User: The target is a bacterial DUF5615 family PIN-like protein: MGDDFPDTAIWQYAQQHNLTIVSKDADFSDRIMLTEPPPRVIQLRIGNMRMRDLFAFLHRVWPQIIIHSANHKLTIVRESLIECIA

The starting antibody Fv is: VH: QVHLVQSGSELKKPGASVKVSCKASGYTDTNYYIKWVRQAPGQGLEWMGWIGSYENRLAYAQGFTGRFVFSLDTSVDTAFLEISSLKTEDTGIYYCATSLYERTNPSDDRYEIVDVWGRGTLVTVSS VL: QSVLTQPPSASGTPGQSVNISCSGSSSNIGLGNVYWYQQLPGTAPKLLIYRDNQRPSGVPDRFSGSKSDTSASLAISGLRSEDEADYYCATVDFNLNAFLFGGGTKLTVL

Structure prediction before any mutation:
């Protein structure tokens, strides 16, 4: 991971402030597998889509994403389903 | 209740292969992951890595990227650790473990960890 | 040599208190959550402490954890003979991108 320093700073900030990281980047998903919240991680595994379609999708499913993220260290969001890692 | 049941002891000669199993039960409505930890005789705990049920994502700790292979059969919820070209220094107890993060109070963000370990599988590599 | 340094042994008498230290660095204890594990002879490890100072359900409150800067400590009060075990600290090292165990401390209860 050649650019680990910026990701580590983001992680530290999120951990210190009890935040949730939302990212398409798998690096944070891999990191949470080594440890525990905080932070929690929401990984967006959604393909390229228009911003309008992305907004509509996230708006529709956001309440469920939040519930899952509150109960799991990793929540993976795909176009047709939400998956969680214990 | 999550339980991890590991396969029985193995006695092998150098150069052979071994496959240790770790059957998980009690998971509901979520993906899981299995951690692997080695303990050589009289030594401390050594992190080996993890494998998860979601797309069989995995990571190996440094030093375990060669002869060690994790796999997971989600149809029977069984994780496997395979060690090829066994060496005498591979002798030890191999544990599988998992953790769950359950909310302790529906009204707040606090969680409790449920940490579960298998009993370990002794692998002895001797001439 | 373990990246997380623990004293190799510790001892106490029943009813007393003992502290087990764990020294690390800014890339591990300084950034990550600290765990403590107990391993009774012949058994699998058991989690005692997570998130630096939290106890899982079923762990007595005489076990407590603390963390300051790049060091962590496990305190055991009211020592009992069943506390005789090996104790390991653990955390993530963000430079190595790996989970690490300390070298372990053998606690003897006299």
């Amino acid at each position: 991971m050649g650019d680990d320093f910026p990701d580590t700073a983001i992680w530290q900030y999120a951990q210190q402030h009890n935040l949730t990281i939302v990212s398409k980047d798998a690096d944070f998903s891999d990191r949470i597998m080594l440890t525990e919240p905080p932070p929690r991680v929401i990984q967006l595994r959604i393909g390229n889509m228009r911003m309008r379609d992305l907004f509509a999708f996230l708006h529709r499913v956001w309440p469920q994403i939040i519930i899952h993220s509150a109960n799991h260290k990793l929540t993976i969001v795909r176009e047709s389903l939400i998956e969680c890692i214990a | 209740q999550v339980h991890l049941v590991q396969s029985g002891s193995e006695l092998k000669k150098p150069g052979a292969s071994v496959k240790v199993s770790c059957k998980a039960s009690g998971y509901t409505d979520t993906n899981y992951y299995i951690k692997w930890v080695r303990q050589a005789p009289g030594q401390g705990l050594e992190w080996m890595g993890w494998i998860g049920s979601y797309e069989n994502r995995l990571a190996y700790a440094q030093g375990f990227t060669g002869r060690f292979v994790f796999s997971l059969d989600t149809s029977v919820d069984t994780a496997f650790l395979e060690i090829s070209s066994l060496k005498t220094e591979d002798t030890g107890i191999y544990y599988c473990a998992t953790s769950l993060y359950e909310r302790t109070n529906p009204s707040d963000d606090r969680y409790e960890i449920v940490d579960v370990w298998g009993r370990g599988t002794l692998v002895t590599v001797s001439s | 040599q373990s990246v997380l340094t623990q004293p190799p042994s510790a001892s106490g008498t029943p009813g007393q208190s003992v502290n087990i230290s764990c020294s690390g660095s800014s890339s591990n204890i300084g950034l990550g959550n600290v765990y403590w594990y107990q391993q009774l002879p012949g058994t699998a490890p058991k989690l005692l402490i997570y998130r630096d100072n939290q106890r899982p359900s079923g762990v007595p409150d005489r076990f407590s954890g603390s963390k300051s800067d790049t060091s962590a400590s496990l305190a055991i009060s009211g020592l009992r003979s069943e506390d005789e075990a090996d104790y390991y600290c653990a955390t993530v090292d963000f430079n190595l991108n790996a989970f690490l165990f300390g070298g372990g401390t053998k606690l003897t209860v006299l």

What is the site like?

Advisor: It spans helices bearing Gln12, Asp30 and Met33, a loop from Thr35 to Pro38, and strands bearing Lys73, Arg78 and Ile85, with Ala86 ending the chain. Binder residues are marked VH or VL and numbered sequentially along each chain; unmarked residues are the target's. Every structure and binding outcome here is computed, and none is measured. The starting Fv, our initial lead, has no reliable placement on the target.

User: What happens with VH Ser99 to Asn and VH Tyr101 to Asp, in CDR-H3?

Advisor: This variant is predicted to bind worse. It adds polar groups and removes a ring, but neither design docks convincingly, so contacts cannot say why.

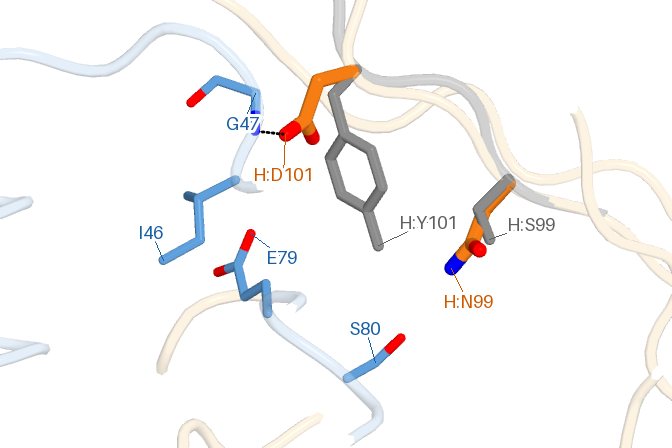
VH Ser99 to Asn and VH Tyr101 to Asp near Ile46 and Glu79, with old side chains gray, new ones orange and target residues blue. Each close-up shows one of several predicted models, with close polar atoms joined by dashes; the text goes by what most predictions agree on, which may be fewer bonds.

User: And VL Leu31 to Phe in CDR-L1, with VL Val92 to Lys in CDR-L3?

Advisor: The pair comes out behind in the prediction. The placement stays uncertain, leaving no grounds to blame either the ring or the charge.

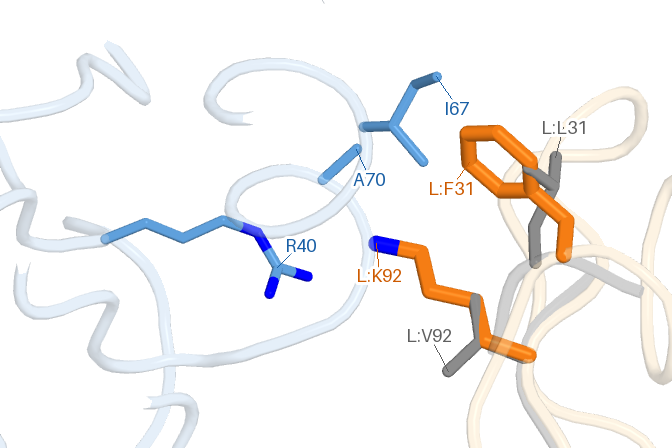
VL Leu31 to Phe and VL Val92 to Lys, with Arg40, Ile67 and Ala70.

User: What about VL Tyr35 to Asn and VL Asn97 to Val, in those same loops?

Advisor: They are expected to hurt. Again there are no dependable contacts to interpret.

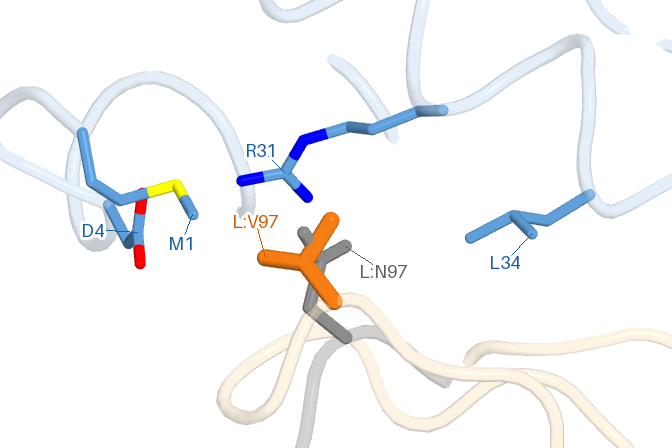
VL Asn97 to Val, with Asp4, Arg31 and Leu34.

User: Suppose VL Leu31 to Phe comes with VL Tyr35 to Trp?

Advisor: The modelled interface improves, and a credible pose emerges. VL Phe31 lies against Thr8 and Gln12, while VL Trp35 covers Thr35 and Glu36 and hydrogen-bonds to Glu36. Broad rings plausibly suit these surfaces, though the phenylalanine did not suffice alongside VL Lys92. This variant becomes the current lead.

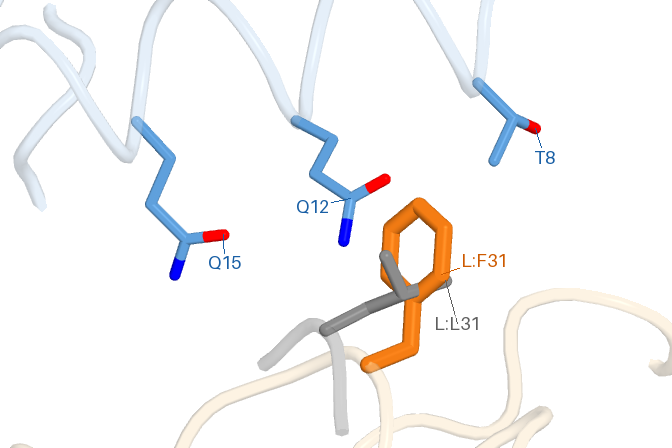
VL Leu31 to Phe, with Thr8, Gln12 and Gln15.

User: How about VL Phe31 to Gln and VL Asn33 to His?

Advisor: These are predicted to impair binding, and the pose becomes uncertain. They replace the ring on the helix and an amide that hydrogen-bonds to Gln15 and Glu36; either loss could matter.

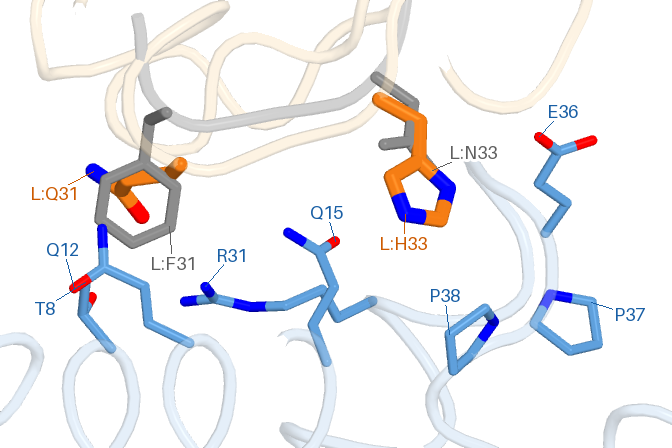
VL Phe31 to Gln and VL Asn33 to His, with Gln12, Gln15 and Glu36.

User: And VH Asp29 to Thr in CDR-H1, with VH Leu100 to Asn in CDR-H3?

Advisor: Predicted binding is about unchanged. VH Thr29 grazes His72, Cys84 and Ala86, where the aspartate had no stable contact, and VH Asn100 rests on Ala86 as leucine did. Gains and losses elsewhere may cancel. The current lead stays.

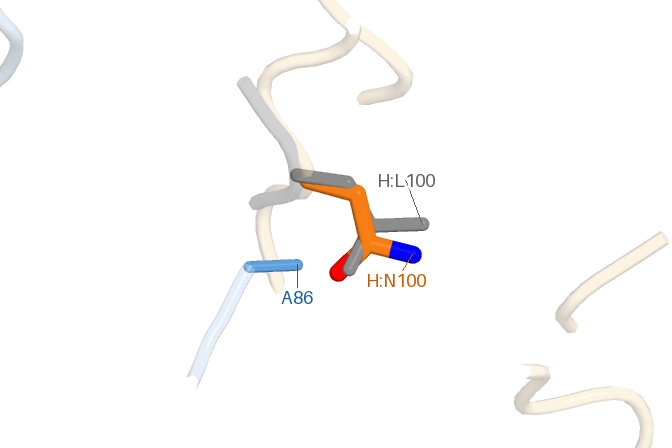
VH Leu100 to Asn beside Ala86.

User: What of VH Tyr54 to Met in CDR-H2, with VH Ile113 to Val in CDR-H3?

Advisor: This variant is predicted to bind far better and becomes the current lead. VH Met54 gives up tyrosine's hydrogen bond to Arg45, keeps Ile76 and Glu83, and reaches Cys84 and Ile85. A flexible, nonpolar chain may fit these strands more closely. Elsewhere, VH Tyr101 gains a hydrogen bond to Glu36, and VH Tyr111 meets Pro38. VH 113 makes no lasting contact either way, but an indirect contribution remains possible.

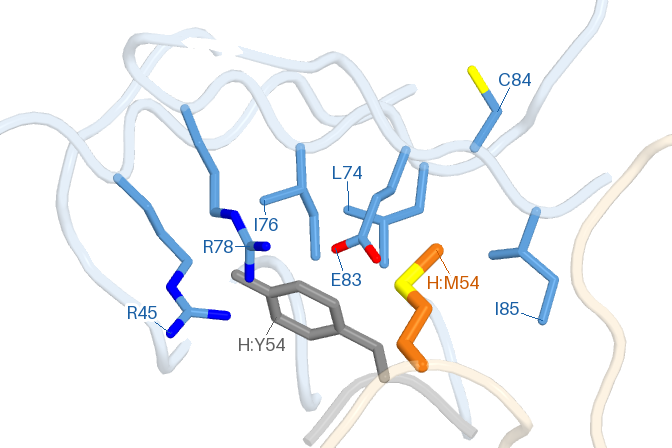
VH Tyr54 to Met, with Arg45, Ile76, Cys84 and Ile85.

User: What about VH Ser99 to His and VL Gly30 to Ser?

Advisor: The modelled interface deteriorates. The larger VH His99 only brushes Thr35 and Lys73 in addition to Ala86, and VL Ser30 skims Gln12. Meanwhile VH Tyr111 leaves Pro38, so the added bulk may disturb more than it contributes.

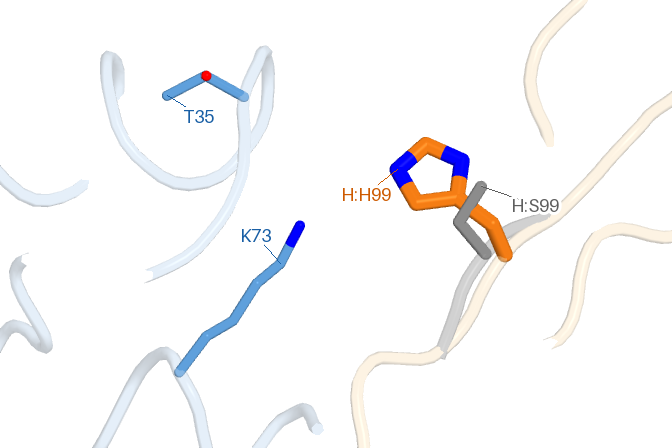
VH Ser99 to His, with Thr35 and Lys73.

User: And VH Glu55 to Asp in CDR-H2, with VL Arg51 to Pro in CDR-L2?

Advisor: They are expected to hurt badly, and no trustworthy pose remains. In the current lead, VH Glu55 forms salt bridges with Arg45 and Arg78, which a shorter acid may struggle to reach. VL Arg51 lies against Glu36 and Pro38 and hydrogen-bonds to Glu36 through its backbone; proline lacks that backbone donor.

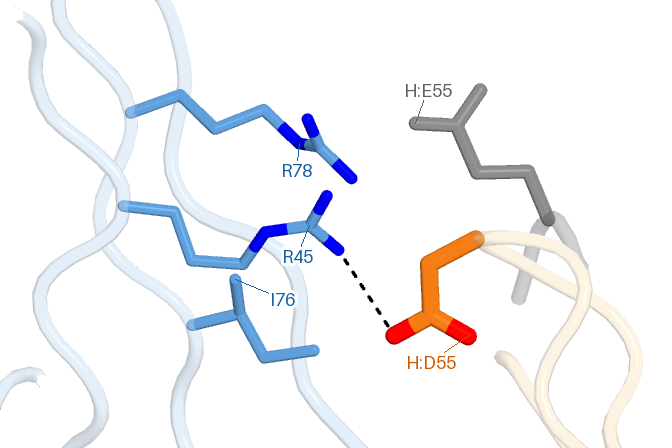
VH Glu55 to Asp, with Arg45, Ile76 and Arg78.

User: What if VH Arg57 goes to Gln and VL Arg51 to Val?

Advisor: That comes out far behind in the prediction, with no settled docking. Glutamine cannot reproduce VH Arg57's salt bridge to Asp30, and its bond to the Ser29 backbone is also at stake. Valine keeps a backbone donor but removes length and positive charge beside Glu36.

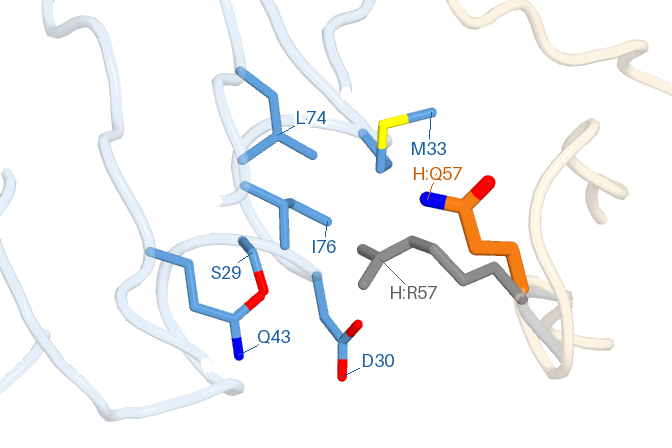
VH Arg57 to Gln, with Ser29, Asp30 and Gln43.

User: How does VH Glu55 to Asp fare with VL Tyr50 to Asn?

Advisor: Predicted binding is far worse, and the pose is unresolved. VL Tyr50, a framework residue, normally presses against Glu36. Both variants with VH Asp55 fare poorly, but each also disturbs a neighbor of Glu36, so the cause is ambiguous.

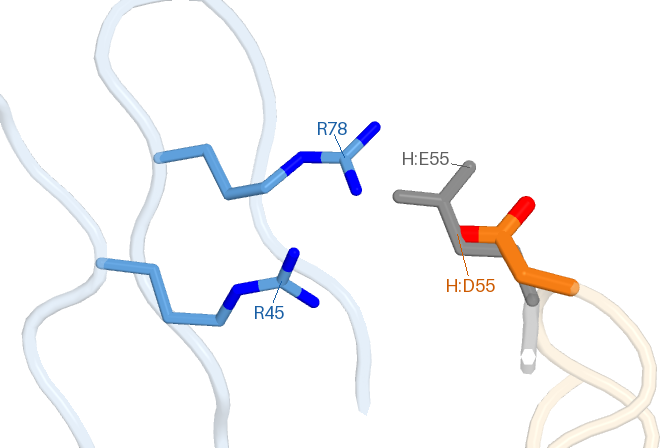
VH Glu55 to Asp, with Arg45 and Arg78.

User: And VH Thr30 to Leu with VH Ser99 to Ala?

Advisor: The modelled interface deteriorates sharply, and the Fv sits differently. Both positions had light contacts around the target's terminus; now VH Leu30 grazes Arg78 and Glu83, and VH Ala99 grazes Met33 and Ile85. Small polar residues may help position these loops, though such faint contacts explain little.

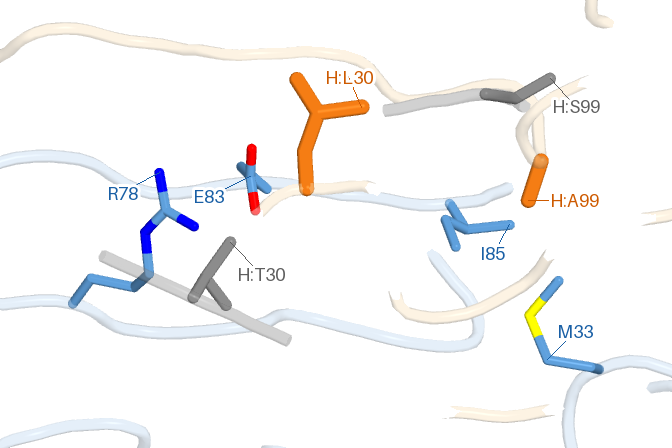
VH Thr30 to Leu and VH Ser99 to Ala, with Met33, Arg78, Glu83 and Ile85.

User: What about VH Tyr101 to Phe and VH Asp109 to Glu?

Advisor: They are predicted to impair binding. VH Phe101 stays on Glu36 and Pro37 and adds Lys73 and Ala86, but has no hydroxyl to bond with Glu36. VH Glu109 loosens the contact with Asn18, and VH Glu55 loses its bridge to Arg78. Extra packing apparently does not offset these losses.

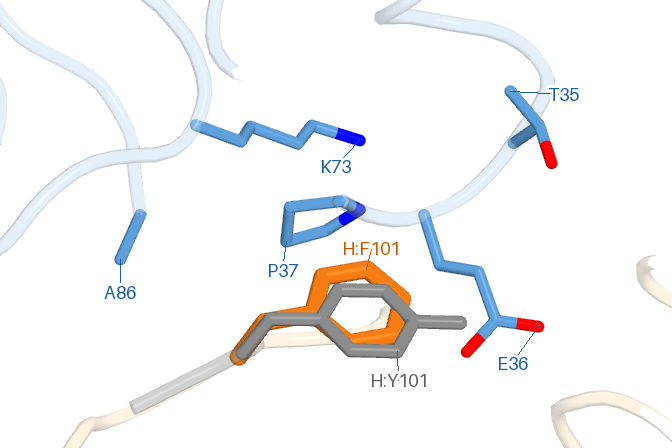
VH Tyr101 to Phe, with Glu36, Pro37, Lys73 and Ala86.

User: And VH Tyr33 to Pro in CDR-H1, with VH Tyr101 to Lys?

Advisor: This variant is predicted to bind far worse and cannot be placed reliably. VH Tyr33 nestles against Met33, Lys73 and Ile85 and hydrogen-bonds to Lys73, which proline cannot imitate. VH Lys101 could attract Glu36, but sacrifices the ring and might repel Lys73.

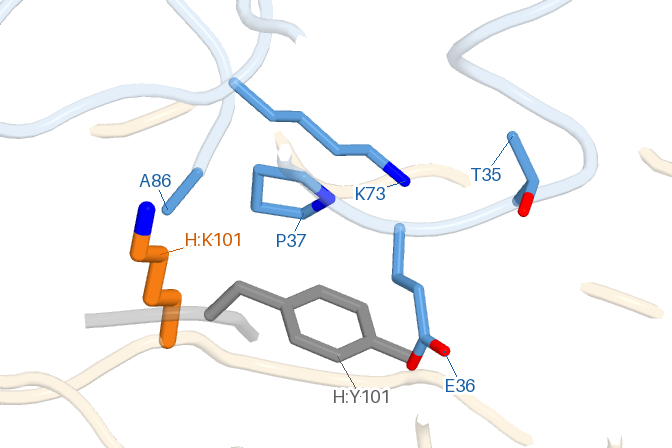
VH Tyr101 to Lys, with Glu36, Pro37 and Lys73.

User: What of VH Tyr101 to Ser and VH Arg103 to Lys?

Advisor: The prediction puts them far behind, without a dependable pose. Serine keeps a hydroxyl but is probably too small to cover Glu36 and Pro37. VH Arg103 sits near the similarly charged Arg40, and lysine retains that charge.

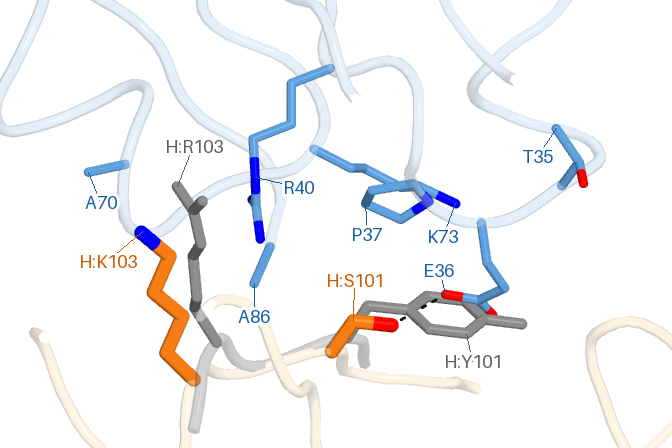
VH Tyr101 to Ser and VH Arg103 to Lys, with Glu36, Pro37 and Arg40.

User: How about VH Glu55 to Asn and VL Trp35 to Tyr?

Advisor: These are expected to hurt greatly. Neutral VH Asn55 loses the bridges to Arg45 and Arg78 and finds no replacement. VL Tyr35 hydrogen-bonds to Thr35 and Glu36 but no longer lies against Thr35. Lost charge pairing and a smaller ring are both plausible causes.

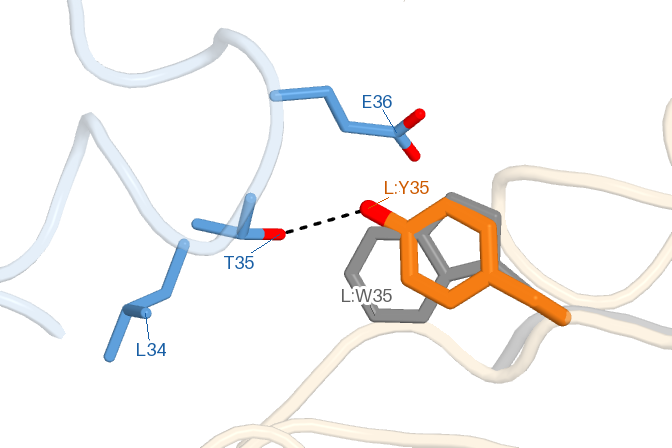
VL Trp35 to Tyr, with Leu34, Thr35 and Glu36.

User: And VH Asn31 to Gly with VH Arg57 to Ser?

Advisor: The prediction is roughly level, so the current lead stays. VH Gly31 loses Ile85 but bonds to Cys84 backbone to backbone. VH Ser57 gives up Ser29 and Asp30, while VH Met54 gains Met33 and VH Glu55 adds a backbone bond to Arg45. The arginine's salt bridge thus seems dispensable in this combination.

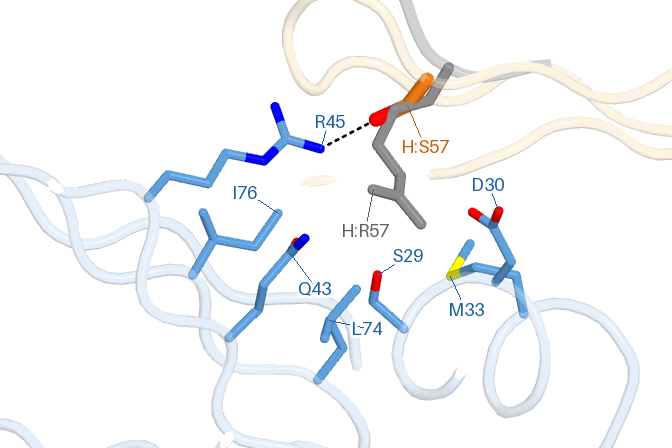
VH Arg57 to Ser, with Ser29, Asp30 and Arg45.

User: What about VH Asn31 to Ala and VH Tyr101 to His?

Advisor: The pair is predicted to improve binding and becomes the current lead. VH Ala31 bonds backbone to backbone with Cys84 while keeping asparagine's contact with Ile85. VH His101 drops the hydrogen bond to Glu36, yet still covers Glu36 and Pro37, adds Lys73, and hydrogen-bonds to the Ala86 backbone. VH Arg103 also moves clear of Arg40. A compact polar ring may suit this spot, though neither edit is tested alone.

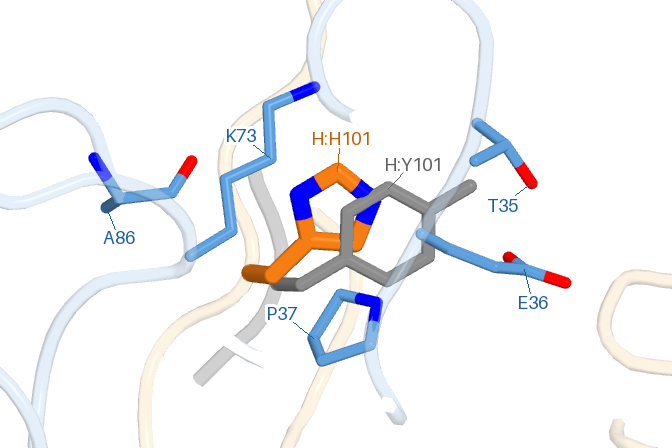
VH Tyr101 to His, with Glu36, Pro37, Lys73 and Ala86.

User: Which design is best overall, and what does this target want?

Advisor: That last variant, predicted to bind far better than the start, with a confidently modelled interface. It carries VH Ala31, Met54, His101 and Val113, plus VL Phe31 and Trp35: VH: QVHLVQSGSELKKPGASVKVSCKASGYTDTAYYIKWVRQAPGQGLEWMGWIGSMENRLAYAQGFTGRFVFSLDTSVDTAFLEISSLKTEDTGIYYCATSLHERTNPSDDRYEVVDVWGRGTLVTVSS VL: QSVLTQPPSASGTPGQSVNISCSGSSSNIGFGNVWWYQQLPGTAPKLLIYRDNQRPSGVPDRFSGSKSDTSASLAISGLRSEDEADYYCATVDFNLNAFLFGGGTKLTVL

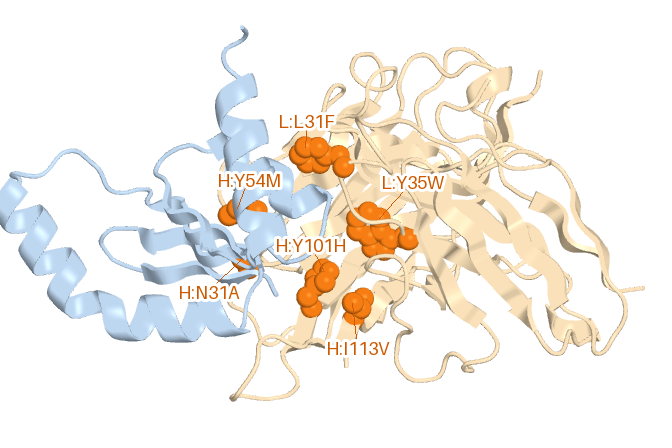
The final complex, target pale blue and binder pale orange, with side chains that differ from the start as orange spheres.

The predictions favor aromatic rings at VL 31 against Thr8 and Gln12, and at VL 35 against Thr35 and Glu36. Glu36 is a hub, also contacted by VL Asn33, Tyr50 and Arg51. Around Met33, Ile76 and Ile85, they favor flexible, nonpolar VH Met54 alongside VH Tyr33. At the target's terminus, they favor small VH Ala31 pairing with the Cys84 backbone and a polar ring at VH 101 reaching Ala86. VH Glu55 supplies a long acid for Arg78, while VH 57 appears more tolerant.

Because edits come in pairs, individual blame is uncertain. Still, the predictions argue against shortening or neutralizing VH Glu55, removing the rings at VH 33 or VH 101, replacing VH Thr30 or Ser99, and stripping away the side chains around Glu36.